The target was a phosphoribosyltransferase domain-containing protein from the Parcubacteria group.

Target sequence: MNEIVHTPNGTVEIYSWKEFQSDMYEKMLPALESIHAIQPFTSVWGPPRGGLFAAGIISYWFDIALYIHPKTNEESMLVVDDIADTGKTLSRFLPLEKRRYTIATLFYHRQSSVVPTIWLREKTTDWIKFPWERKMTPD

Starting minibinder sequence: MSPEERERKRRNFDAFARAAERFGLGEISPEEMARIFLELFPPVGGPFVSEAEALEFFRRIRAEVAAE

Folding the sequences together gives this model.
Amino acid sequence: MNEIVHTPNGTVEIYSWKEFQSDMYEKMLPALESIHAIQPFTSVWGPPRGGLFAAGIISYWFDIALYIHPKTNEESMLVVDDIADTGKTLSRFLPLEKRRYTIATLFYHRQSSVVPTIWLREKTTDWIKFPWERKMTPD
Amino acid sequence: MSPEERERKRRNFDAFARAAERFGLGEISPEEMARIFLELFPPVGGPFVSEAEALEFFRRIRAEVAAE
Repeated sequence: MNEIVHTPNGTVEIYSWKEFQSDMYEKMLPALESIHAIQPFTSVWGPPRGGLFAAGIISYWFDIALYIHPKTNEESMLVVDDIADTGKTLSRFLPLEKRRYTIATLFYHRQSSVVPTIWLREKTTDWIKFPWERKMTPD
Repeated sequence: MSPEERERKRRNFDAFARAAERFGLGEISPEEMARIFLELFPPVGGPFVSEAEALEFFRRIRAEVAAE
């Protein structure tokens, strides 16, 4: 259960390490197991910061290669990120107009130009403070 | 994956998550976090990440948090 905090700049949803651990074990990994059984991932990458944490866990769970830099020619590379908010982050790293990847995120904002294959939670209007972030909200 | 393997991976996942929290709070250095990762997930039978790669991974995260 996520904590909600009211700030002068608006409402913030706190996404804790505990929620991250629970979401990964109870939801993300099982969902990925179903996909992996049909079309195996050979590797995983995620943009810093939350993407790299999730990628490390996935790499361990499936015994697949963990990339620190994406190998964009490998469409069997699983892409994982904390949120698909605008889609700009993934578009900067990946040739999404030319290649199709399986993309998994913790959160999905429906306004995003990038639609993940899997998302666990829908972002509302609240800012989300991830546990790897120092600031409560962006300025 | 066998039930025993799944339970072992779950326990190691839980230990990693606890260490990651301390790392995010600045209580654990990138060097210590890398050692913890490799103790929990040894290269044989686990991710192929070397000690140098693990260190670079956690140094990169710390540097990006500091730039925030």

All structures and binding effects described here were computed, not measured.

## Candidate 1

The predicted verdict on K9L with F48L was reduced binding compared with the starting design. Binder K9, in helix 1, had lain against target Y60 and W61, hydrogen-bonded to their backbone and formed a salt bridge with D63, whereas binder F48 had only grazed target L66. Leucine cannot make those polar bonds, a plausible cause, although the candidate could not be placed reliably on the target.

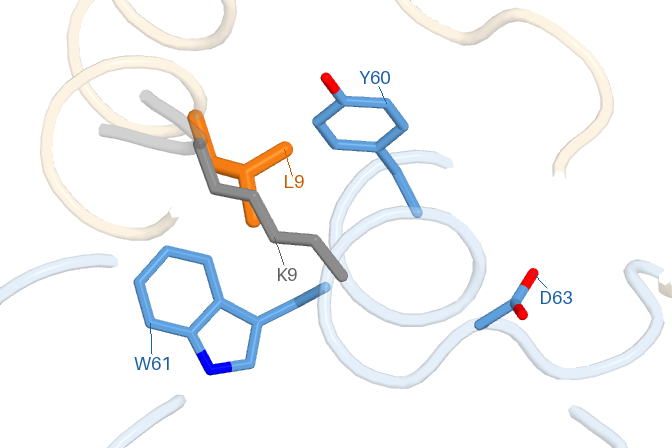
K9L beside target Y60, W61 and D63, with the old side chain gray, the new one orange and target residues blue. In every panel, a dashed line is a polar contact in that particular model; only those that persist from model to model count as bonds in the text.

## Candidate 2

With F16I, F57I and E68L, the modelled interaction was essentially undisturbed. Binder position 16 lost target I57, while position 57 kept target L52 and added I68. Binder L68 rested on target K135, giving up the salt bridge to R49 and the backbone bond to R134, which therefore seemed dispensable here.

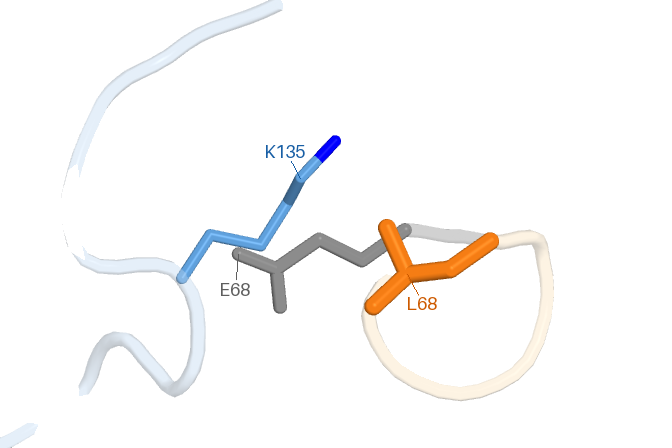
E68L beside target K135, with the old binder overlaid on the new pose.

## Candidate 3

What A17E, F41N and R60Q produced was roughly unaltered predicted binding. Binder E17 added target F20 to its contact with Q21, and binder N41 still met target Y60. Binder Q60 let go of target P48 and I68, suggesting that the arginine had contributed little.

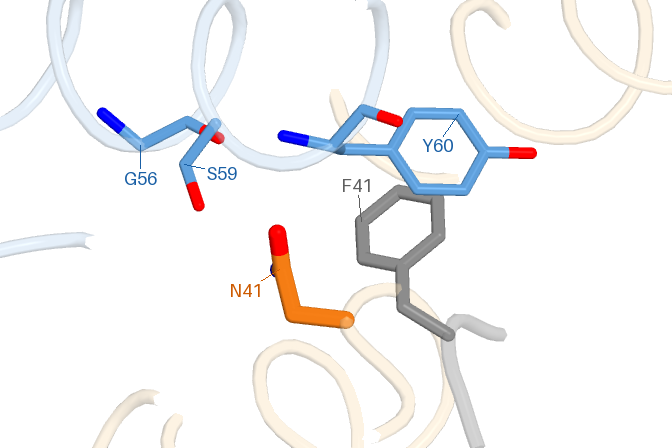
F41N beside target G56, S59 and Y60.

## Candidate 4

Under R60A and I61V, computed binding was largely unaffected, although the pose shifted. Both shortened helix 4 side chains lost their partners, with position 61 leaving target L52 and F53 and merely brushing W132. New packing of binder F37 on target F53, and binder V49 on target L52, may have compensated.

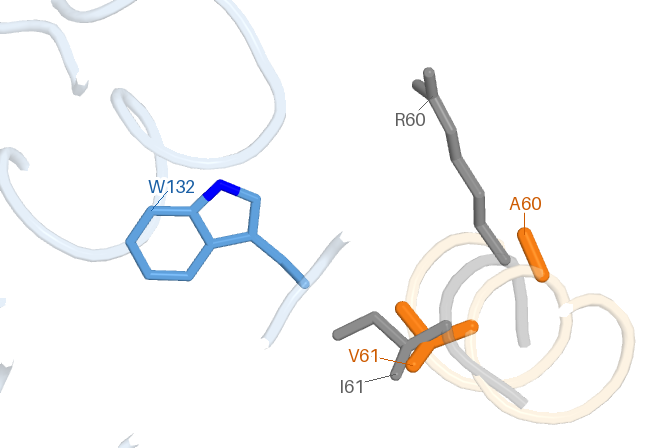
I61V and R60A with target W132, the old binder overlaid on the new pose.

## Candidate 5

The verdict on K9V with E21M was greatly reduced predicted binding. No dependable pose emerged. Valine has neither the reach nor the charge that binder K9 used at target Y60, W61 and D63, but replacing binder E21, which had touched target W17, may also have mattered.

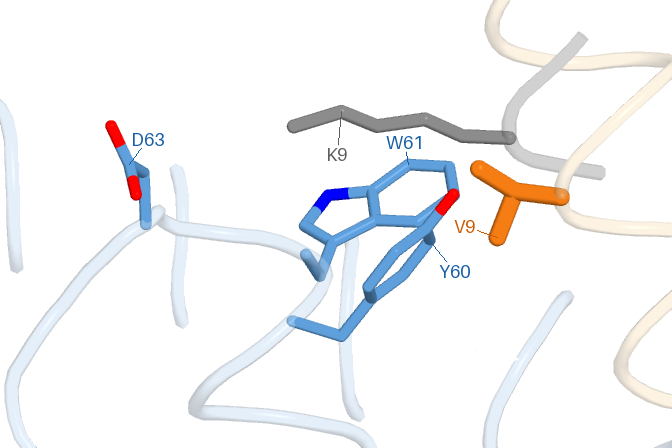
K9V beside target Y60, W61 and D63.

## Candidate 6

Due to M1E, R6G and A20I, the modelled interaction was undermined. Binder M1 and R6 had touched target W61, with the arginine also pairing with target E33, and binder A20 had sat against target W17 and F53. Glycine can loosen a helix and branched isoleucine might crowd those rings, but without a trustworthy pose both explanations remained guesses.

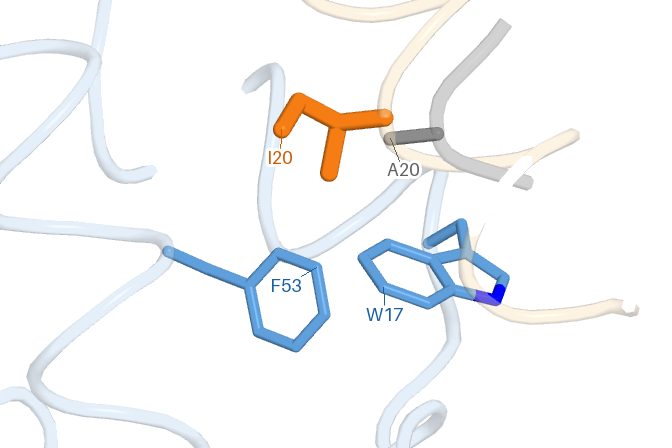
A20I beside target W17 and F53.

## Candidate 7

K9L, D14S and F48I produced weaker predicted binding, again with no reliable pose. Besides the lysine, this candidate replaced binder D14, which had hydrogen-bonded to target Q21. The recurring loss of binder K9 made it the leading suspect. The starting design remained the running best.

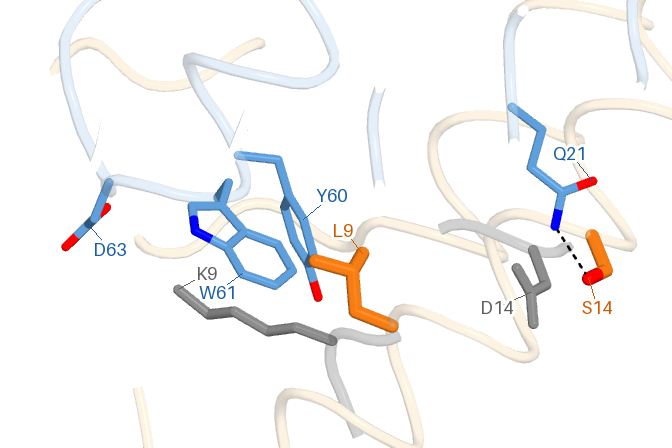
K9L and D14S with target Q21, Y60, W61 and D63.

## Candidate 8

Under F41L and G45S, interaction with the target was predicted to be strongly favoured, and this became the running best. Binder position 41 moved from target Y60 to G56 and L66. Where glycine had made no lasting contact, binder S45 in helix 3 hydrogen-bonded to target S59 and the backbone of L66. Binder F37 and F48 also gained target G56 and Y67, respectively. A smaller hydrophobic side chain and a new hydroxyl probably seated this region better, though their contributions could not be separated.

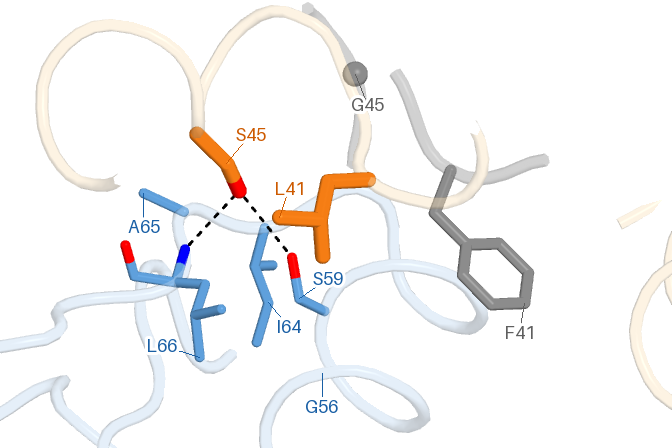
F41L and G45S with target G56, S59, I64, A65 and L66, the old binder overlaid on the new pose.

## Candidate 9

The computed verdict on A20Q with V49L was improved binding, and both were carried forward. Binder Q20 lay along target F53 and I57 and hydrogen-bonded to the F53 backbone, while binder position 49 kept target I68 but lost L66. Glutamine may have suited this spot because its methylenes can cover hydrophobic surface while its amide satisfies the backbone. Nearby, binder F13 exchanged target Q21 for L29 and W61.

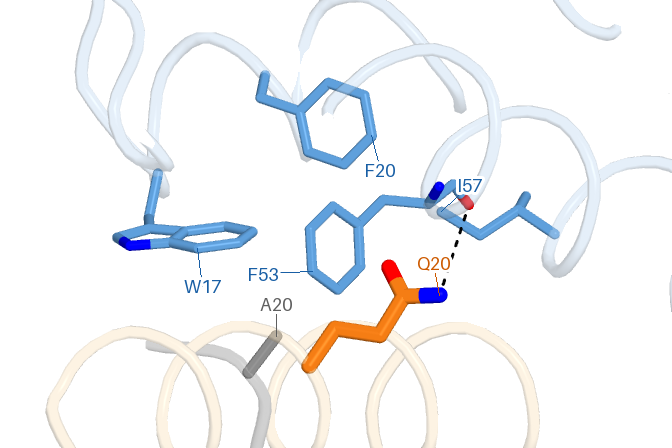
A20Q beside target W17, F20, F53 and I57.

## Candidate 10

Due to A17L and S45V, the predicted interaction was weakened. Binder L17 reached target F20 and I57 but lost the backbone hydrogen bond to Q21. Binder S45 was by now only skimming target A65 and L66, and valine skimmed A65 alone. Extra hydrophobic contact apparently did not repay the polar losses, which included the bond from binder E21 to target Q21.

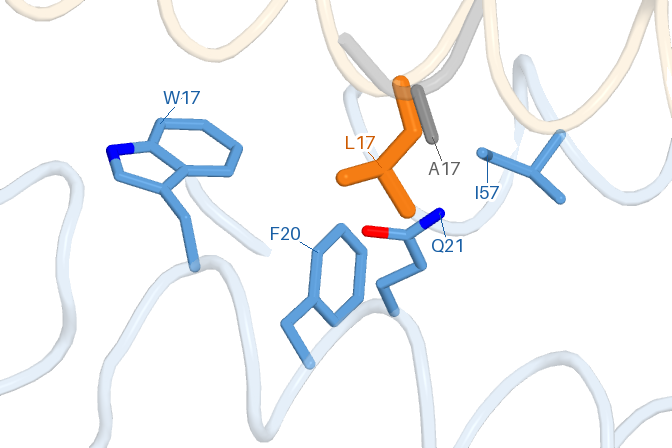
A17L beside target W17, F20, Q21 and I57.

## Candidate 11

What F16Y, A17V and I61L produced was weaker modelled binding. Binder F16 had covered target G56, I57 and Y60, but tyrosine kept only I57, perhaps because its hydroxyl fitted poorly. Binder V17 lost the backbone bond to target Q21. Binder L61 gained target F53, seemingly too little to compensate.

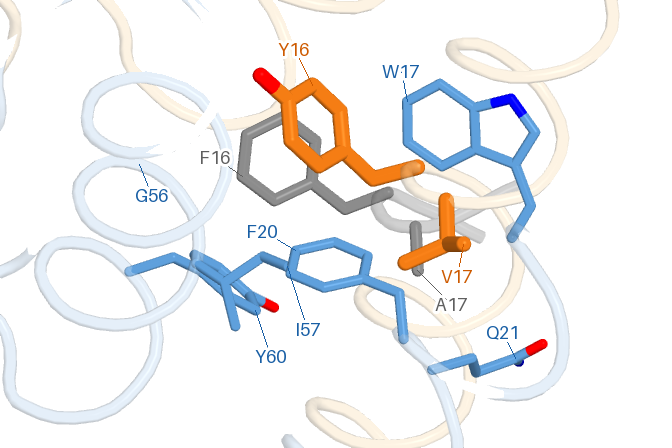
A17V and F16Y with target W17, F20, Q21, G56, I57 and Y60.

## Candidate 12

Under L40F, V44S and A66E, the computed interaction was favoured, giving a new running best. Binder F40 lay on target Y60 as leucine had, possibly offering a broader, aromatic surface. Binder S44 only grazed target I64 and A65, and binder E66 lost a backbone bond to target R134. The contacts did not clearly explain the gain.

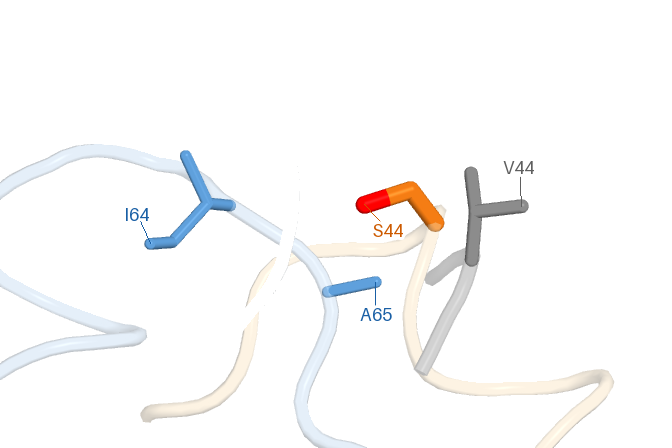
V44S beside target I64 and A65.

## Candidate 13

The predicted verdict on F23T with S44K was sharply reduced binding. Binder F23 had rested on target F53 and binder S44 had lain near target I64 and A65, but neither replacement held any contact. Binder F13 also lost target L29 and W61, so removing the ring may have unsettled helix 1, though the lysine could have shared the blame.

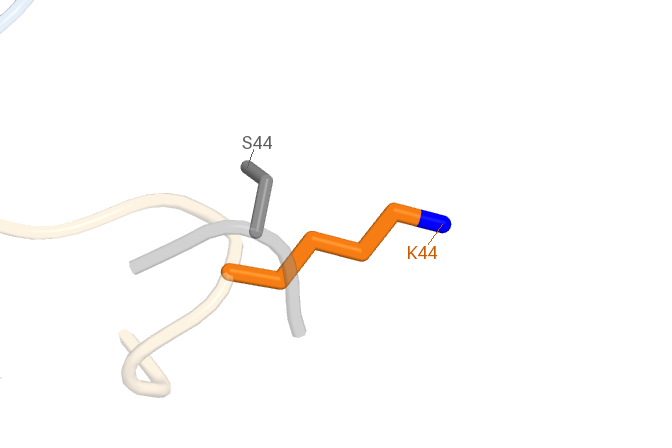
S44K, with the old binder overlaid on the new pose and no target residue near enough to draw.

## Candidate 14

Due to K9L and F58L, the modelled interaction was severely undermined, leaving no credible pose. Binder K9 had held target Y60 and W61, hydrogen-bonding to the latter's backbone, while binder F58 had covered target L52 and F53. Two separate footholds were probably weakened at once.

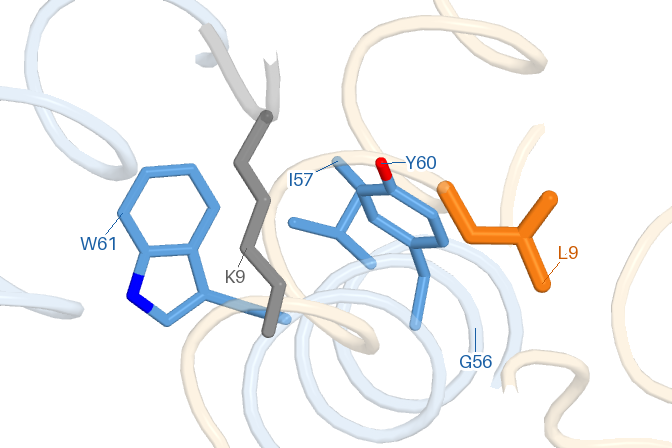
K9L beside target G56, I57, Y60 and W61, with the variant overlaid on the earlier design's pose.

## Candidate 15

F16Y and F57W produced much weaker predicted binding. Binder W57 retained target P48, L52 and I68, whereas binder Y16 again lost target G56 and Y60. Binder Q20 also lost its bond to the target F53 backbone. The repetition pointed to the tyrosine, without excluding a cost from tryptophan's bulk.

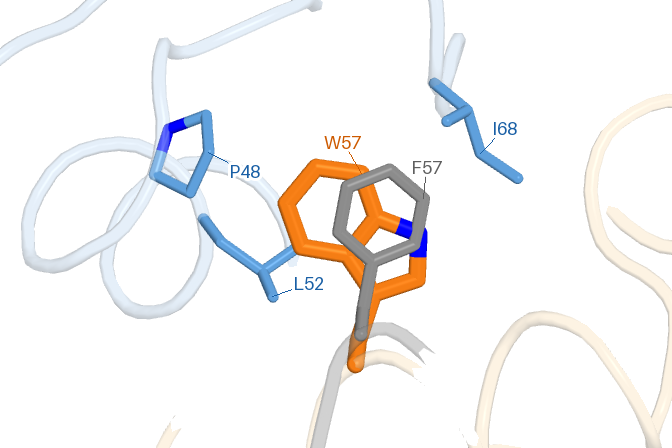
F57W beside target P48, L52 and I68.

## Candidate 16

Under R10D and E66A, interaction with the target was predicted to be disfavoured. Binder D10 stayed on target Y25 and added a hydrogen bond, and binder A66 regained its backbone bond to target R134, so the local contacts did not explain the decline. Losses elsewhere may have: binder F37 left target L52 and G56, and binder L41 left target L66.

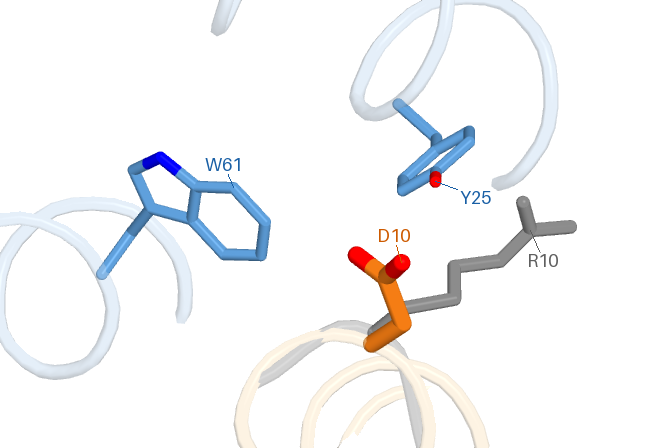
R10D beside target Y25 and W61.

## What the target wanted

The overall best was candidate 12, which carried A20Q, L40F, F41L, V44S, G45S, V49L and A66E. Its interface was confidently modelled, and its predicted binding was far better than that of the start.

Final sequence: MSPEERERKRRNFDAFARAQERFGLGEISPEEMARIFLEFLPPSSGPFLSEAEALEFFRRIRAEVEAE

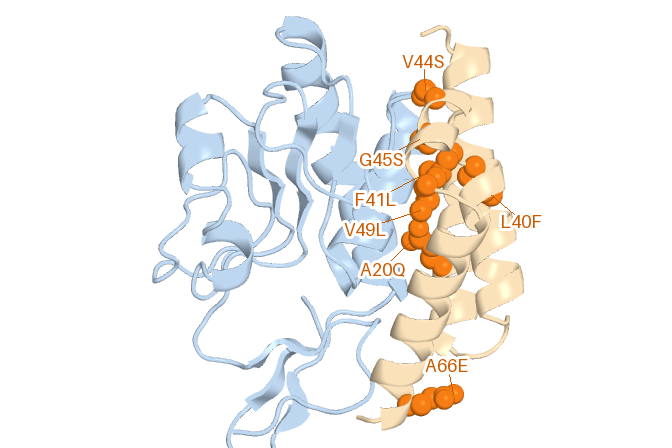
The whole final complex, with the target pale blue, the binder pale orange and side chains that differ from the start as orange spheres.

Because mutations always came in groups, preferences at single positions remained inferences. The predictions favoured hydrophobic cover of the target's surface from L52 to W61, supplied by binder F13, F16, F23, F37, F40, F57 and F58. They also favoured polar groups able to reach the target backbone: binder K9 at target W61, binder Q20 at target F53, and binder S45, accompanied by leucine at 41, at target L66.

Binder positions 60, 61 and 68 tolerated change in the starting design. The changes to avoid, by these predictions, were aliphatic replacements for binder K9, tyrosine at 16, leucine or valine at 17, and loss of the rings at 23 and 58.